Substitutions in an antibody Fv directed at the lipoic acid-binding regulatory protein of Syntrophus

Target sequence: MNDRMFVHPLYAKPNVEYPCRWIYKVIGIDREQILLAIEEVMQQRPCEIRYSRSSAKGKYHSFSLEMTLHSDDQRLSIYEALMRHPAVRIVL

Starting Fv, numbered sequentially along each chain: VH: QVQLVQSGAEVKKPGSSVKVSCKASGGYLALNFVSWVRQAPGQGLEWMGRIYILREITNYAQKFQGRVTITADKSTSTAYMELSSLRSEDTAVYYCARDYRSDTSSGSHTHMDVWGQGTAVTVSS VL: DIQMTQSPSSLSASVGDRVTITCRASQSISYNLSWYQQKPGKAPKLLIYAADELQSGVPSRFSGSGSGTDFTLTITSLQPEDFATYYCQQDKSLPWTFGQGTKVEIK

No measurement enters this account; every structure and outcome is a computed prediction.

1. The starting Fv is the first template. VH Tyr28→Phe, Leu54→Lys and Tyr100→Arg alter three contacts: Tyr28 lies against target Leu35, Ile49, Tyr51 and Phe63, Leu54 against target Leu35, Leu36 and Glu39, and Tyr100 against target Pro46. Carrying these substitutions, the modelled complex appears far less stable than the template. No reliable pose emerges; charges may suit these largely nonpolar sites poorly.

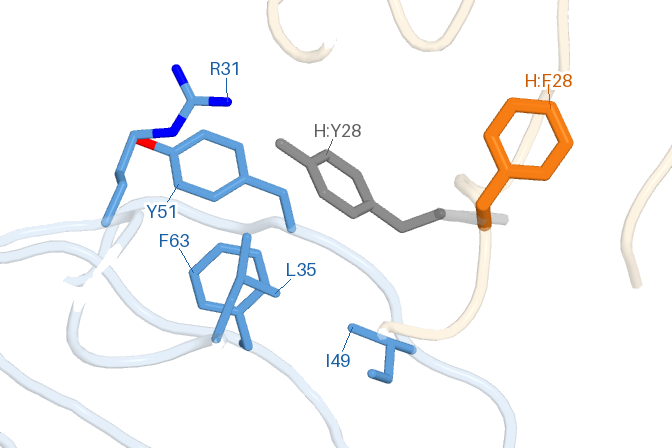
VH Tyr28→Phe, overlaid on the template pose near target Leu35, Ile49 and Tyr51, with the old side chain gray, the new orange and the target blue. Only one of the repeated predictions is pictured each time, with dashes for its possible hydrogen bonds; the text counts only contacts that most of the models share.

2. Consider VH Tyr28→Trp and Leu54→Val, at two positions that share target Leu35. Together they tend to worsen predicted binding greatly. The pose is uncertain, but tryptophan may crowd its site and valine may fall short.

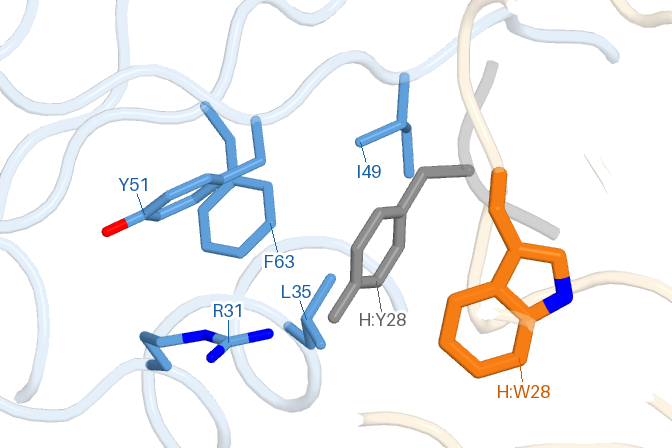
VH Tyr28→Trp, overlaid on the template pose near target Leu35, Tyr51 and Phe63.

3. VH Tyr28→Phe removes a hydroxyl near target Tyr51, while Arg101→Gly removes a side chain hydrogen-bonded to target Gln44. The predicted interaction loses much strength against the template, and the Fv cannot be placed confidently. Either deletion could be responsible.

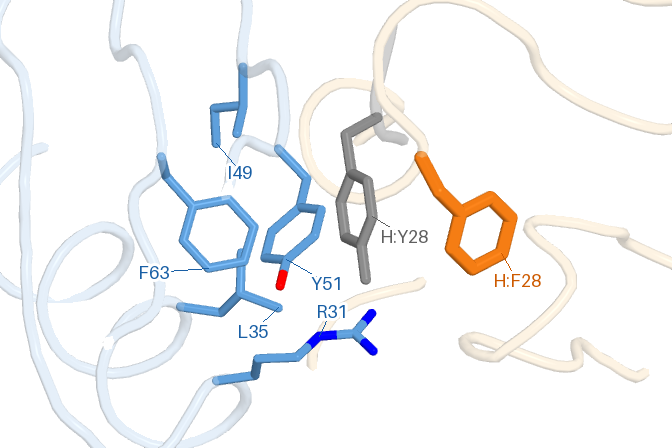
VH Tyr28→Phe, overlaid on the template pose near target Arg31, Ile49 and Tyr51.

4. VH Leu31→Val shortens a residue resting on target Ile38, Glu39 and Ile49. It accompanies VH Leu54→Phe, Tyr100→Val and Arg101→Asn, at the contacts with target Leu36, Pro46 and Gln44. The modelled complex appears far less stable than the template. Its geometry is unresolved, and reshaping so many contacts plausibly spoils the fit.

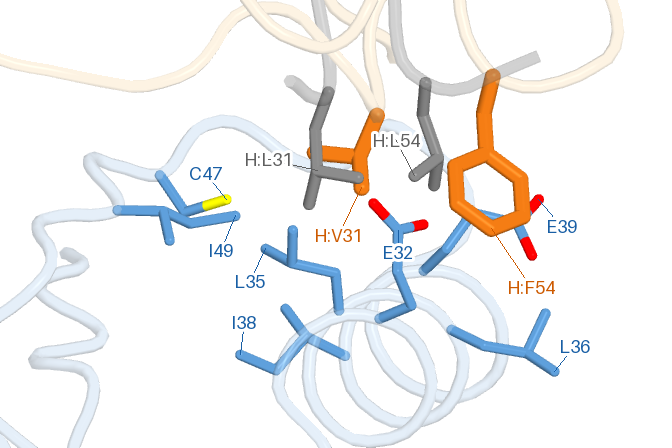
VH Leu31→Val and Leu54→Phe beside target Leu35, Leu36, Ile38 and Glu39.

5. Consider VH Leu31→Tyr, beside target Ile38, with Arg101→Glu at target Gln44 and Ser102→Asp, where serine grazes target Pro46. Predicted binding worsens greatly, with no dependable pose. The ring may be too large, and the acids may be unwelcome near a surface bearing target Glu39 and Glu48.

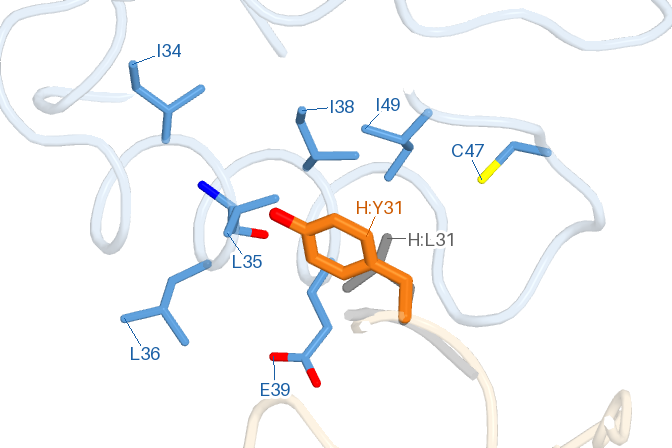
VH Leu31→Tyr, overlaid on the template pose near target Ile38, Glu39 and Ile49.

6. VH Tyr100→Leu and Arg101→Tyr replace the CDR-H3 partners of target Pro46 and Gln44, while VL Trp96→Ser changes a residue without steady target contact. The predicted interaction loses strength against the template. The placement is unclear, though an aromatic ring may cover proline better than leucine does.

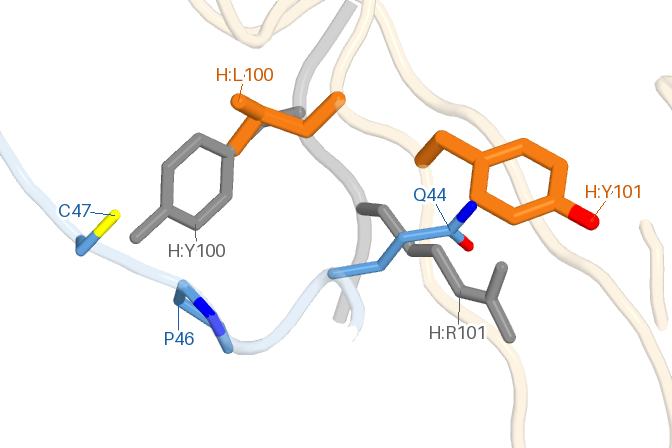
VH Tyr100→Leu and Arg101→Tyr beside target Gln44, Pro46 and Cys47.

7. VH Tyr28→Lys and Leu54→Pro again change two partners of target Leu35. Carrying them, the modelled complex appears far less stable than the template and has no settled pose. Lysine could be repelled by nearby target Arg31, and proline could distort CDR-H2.

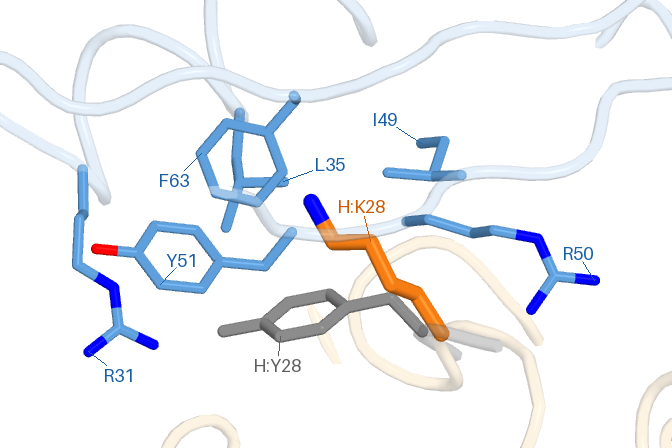
VH Tyr28→Lys, overlaid on the template pose near target Arg31, Leu35 and Ile49.

8. Consider VH Gly27→Val, where glycine brushes target Ile49 and Arg50, and Tyr52→Arg, where tyrosine touches and hydrogen-bonds to target Glu39. The pair tends to worsen predicted binding, leaving the pose in doubt. Arginine complements glutamate in charge but may not reproduce the ring's fit; valine may also strain CDR-H1.

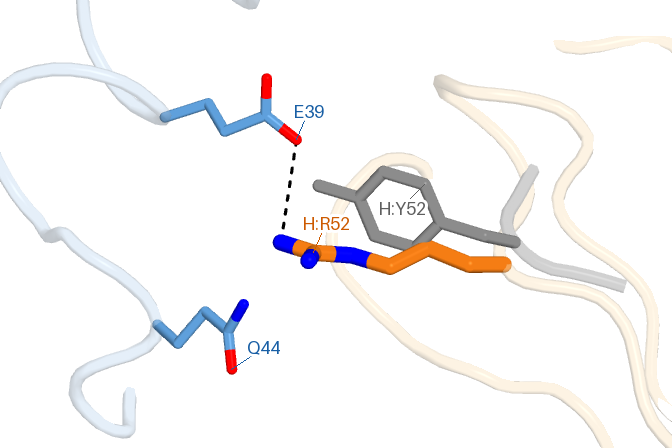
VH Tyr52→Arg beside target Glu39 and Gln44.

9. VH Gly26→Ala, Tyr28→His and Leu31→Pro alter CDR-H1, where Gly26 and Tyr28 form backbone hydrogen bonds to target Arg50 and Ile49 and Leu31 meets target Ile38. VH Ser102→Ala, near target Pro46, joins them. The predicted interaction loses much strength against the template. No convincing pose results, perhaps because the loop no longer aligns with the target strand.

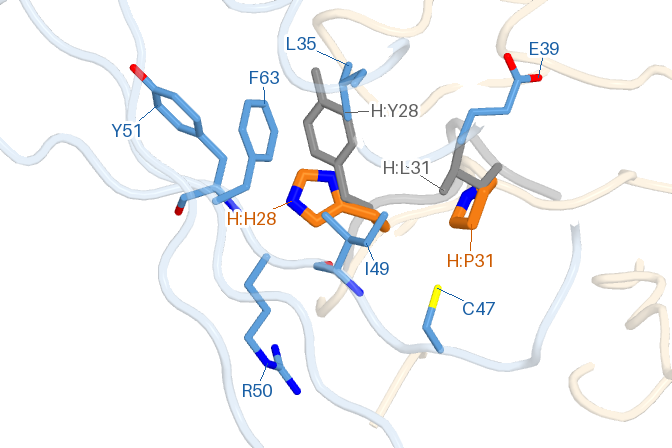
VH Tyr28→His and Leu31→Pro, overlaid on the template pose near target Leu35, Glu39 and Ile49.

10. VH Tyr28→Asp replaces the ring lying against target Leu35, Ile49, Tyr51 and Phe63, while VH Asp103→Glu and His111→Asn change residues without steady target contact. The modelled complex appears more stable, and the variant becomes the template. Asp28 keeps the packing and backbone bond with Ile49 and gains a salt bridge to target Arg31; Glu103 just reaches target Pro46, and Asn111 stays clear. The charge pair probably outweighs the lost aromatic packing, although it is not isolated.

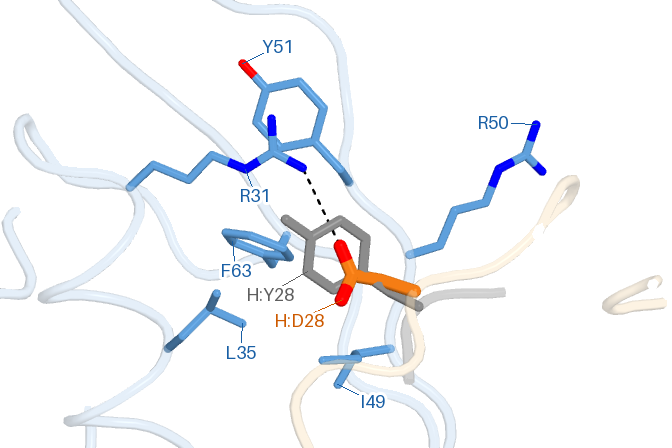
VH Tyr28→Asp beside target Arg31, Leu35 and Ile49.

11. Consider VH Asp28→Tyr, at the salt bridge to target Arg31, with VH Phe33→Tyr, Glu56→Asp and Asp99→Ile, all lacking steady target contact. The set tends to worsen predicted binding. Tyr28 regains target Leu35 and Phe63 but offers Arg31 only a hydrogen bond. This supports a preference for the charge pair, though the other three, still out of contact, could contribute.

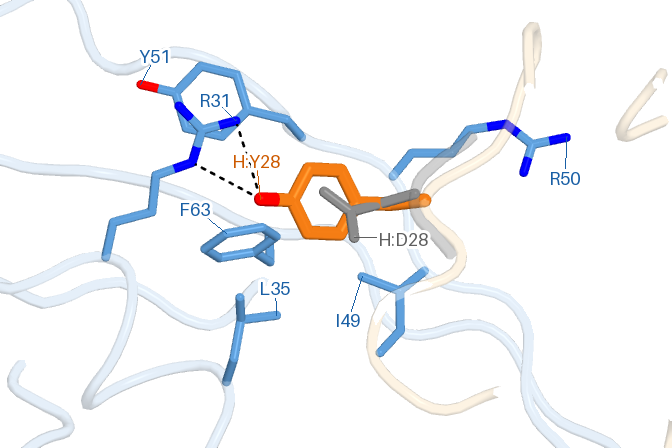
VH Asp28→Tyr beside target Arg31, Leu35 and Phe63.

12. VH Tyr100→Trp enlarges the ring on target Pro46, and VL Asn32→Asp changes a residue with no steady contact. The predicted interaction keeps about the strength of the template, which is retained. Tryptophan extends to target Cys47 and Glu48, yet the wider contact brings no evident net gain here.

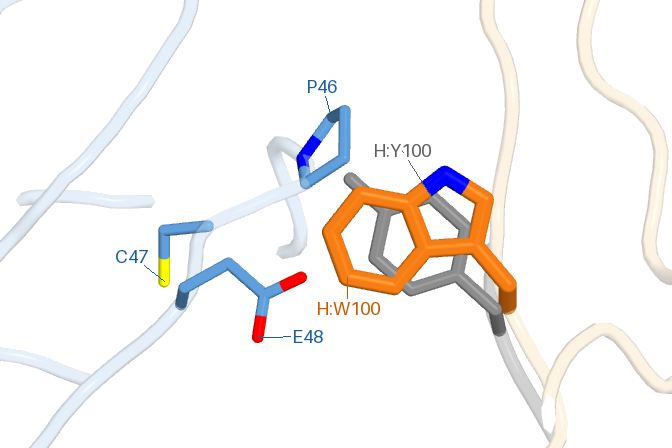
VH Tyr100→Trp beside target Pro46, Cys47 and Glu48.

13. VH Tyr100→Trp, again at target Pro46, is now paired with VL Asp91→Ser, a position off the interface. Carrying both, the modelled complex appears more stable, and this variant becomes the template. Trp100 makes the same contacts as in trial 12 and Ser91 makes none, so contacts do not explain the difference. The VL substitutions may act indirectly, through charge or loop support.

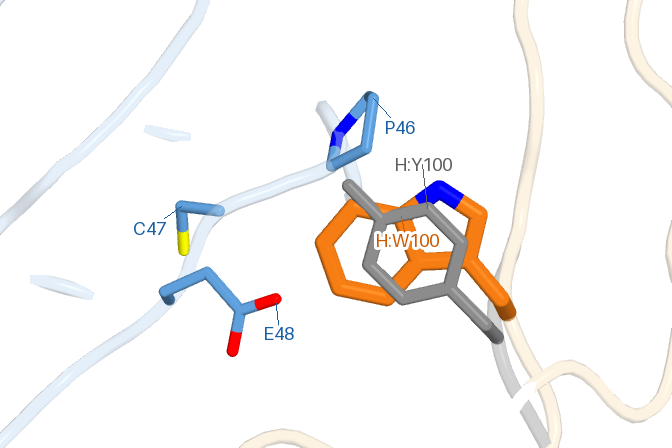
VH Tyr100→Trp beside target Pro46, Cys47 and Glu48.

14. Consider VH Tyr52→Phe, Leu54→Phe and Arg55→Pro, which all touch target Glu39 in the template, Arg55 through a salt bridge, together with VH Arg101→Thr at target Gln44. Predicted binding worsens greatly, and no trustworthy pose is found. Glu39 is deprived of both its polar partners, a likely cost.

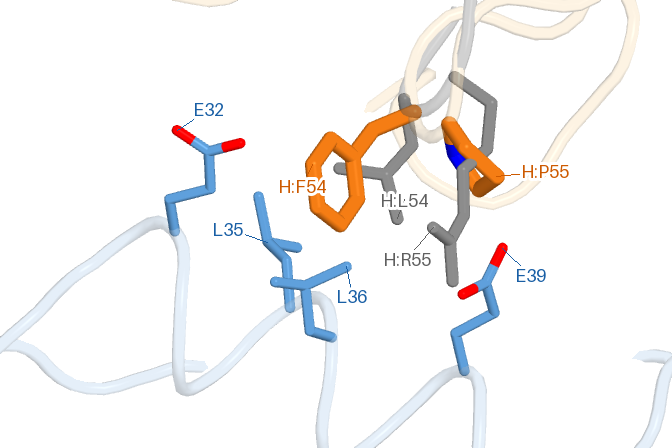
VH Leu54→Phe and Arg55→Pro, overlaid on the template pose near target Leu35, Leu36 and Glu39.

15. VH Tyr52→His and Leu54→Ile alter the contacts around target Glu39, and VH Arg98→Ile replaces the salt-bridge partner of target Glu48. The predicted interaction loses much strength against the template, with an indeterminate pose. Isoleucine cannot pair with Glu48, and at position 54 its branching may fit the helix poorly.

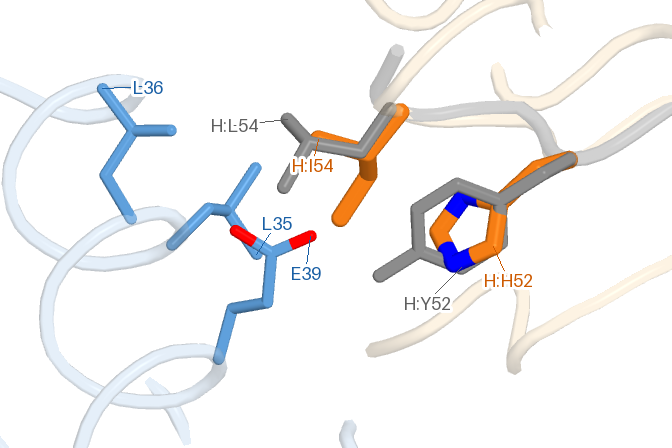
VH Leu54→Ile and Tyr52→His, overlaid on the template pose near target Leu35, Leu36 and Glu39.

16. VH Phe33→Tyr and Ile57→Thr, with VL Tyr31→Lys and Asn32→Asp, change residues that make no steady target contact. The modelled complex appears more stable, and all four pass into the template. The new residues also stay off the target, so contacts leave the gain unexplained; an effect on loop conformation is possible.

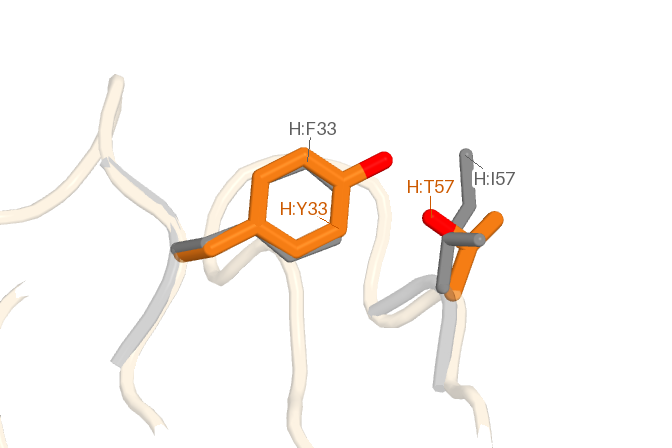
VH Phe33→Tyr and Ile57→Thr, with no target residue close enough to draw.

17. Consider VH Gly26→Ala, Asp28→Ser, Tyr52→Arg and Arg98→Met, at the polar links to target Arg50, Arg31, Glu39 and Glu48 respectively. They tend to worsen predicted binding greatly. The pose is unreliable, but neither serine nor methionine can sustain a salt bridge, which probably matters.

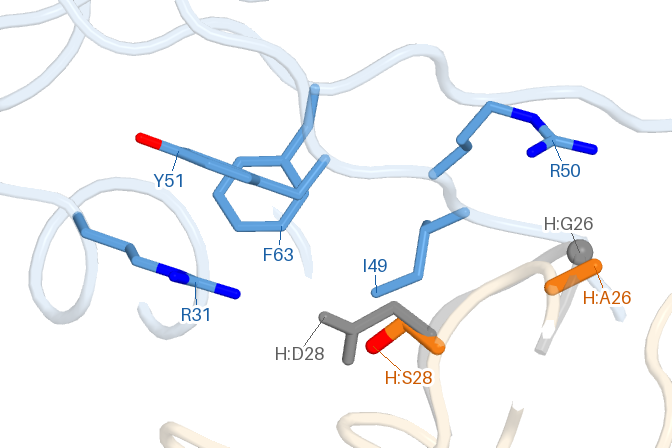
VH Asp28→Ser and Gly26→Ala, overlaid on the template pose near target Arg31, Ile49 and Arg50.

18. VH Gly27→Leu adds a side chain beside target Ile49 and Arg50, and VH Leu54→Thr shrinks the residue spanning target Leu35, Leu36 and Glu39. The predicted interaction loses much strength against the template. Leu27 rests on Arg50, but Thr54 retains only Leu35. Elsewhere, VH Leu31 reaches Leu35, VH Arg101 bonds to the backbone of target Gln44, and VH Lys74 loses its packing on target Glu32. Reduced coverage of the helix is a plausible cause, though Leu27 may share responsibility.

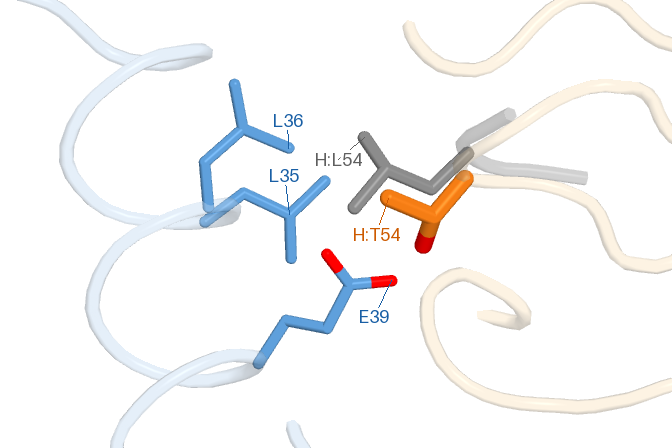
VH Leu54→Thr beside target Leu35, Leu36 and Glu39.

The best design combines the substitutions of trials 10, 13 and 16. It is predicted to bind far better than the starting Fv, with moderate confidence in the interface.

Final Fv: VH: QVQLVQSGAEVKKPGSSVKVSCKASGGDLALNYVSWVRQAPGQGLEWMGRIYILRETTNYAQKFQGRVTITADKSTSTAYMELSSLRSEDTAVYYCARDWRSETSSGSHTNMDVWGQGTAVTVSS VL: DIQMTQSPSSLSASVGDRVTITCRASQSISKDLSWYQQKPGKAPKLLIYAADELQSGVPSRFSGSGSGTDFTLTITSLQPEDFATYYCQQSKSLPWTFGQGTKVEIK

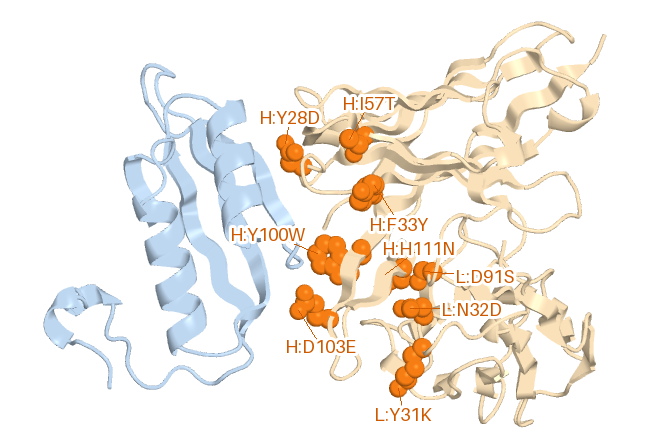
The final complex, with the target pale blue, the Fv pale orange and side chains differing from the start as orange spheres.

The predictions favor an interface carried by VH. On the target helix, Leu35, Leu36 and Ile38 are covered by the nonpolar VH Ala30, Leu31 and Leu54. Charged target residues favor complementary partners: VH Asp28 for Arg31, Lys74 for Glu32, Arg55 and the hydrogen-bonding Tyr52 for Glu39, and Arg98 for Glu48. The backbones of VH Gly26 and Asp28 bond to target Arg50 and Ile49, while VH Arg101 engages target Gln44 and an aromatic ring at VH position 100 covers target Pro46.

The predictions argue against replacing either leucine, enlarging VH Gly26 or Gly27, placing proline in the contacting loops, or removing the polar partners of target Arg31, Glu39, Gln44 and Glu48. Because every trial combines substitutions, these preferences remain inferences. Positions off the interface, including those in VL, also appear worth varying once these contacts are in place.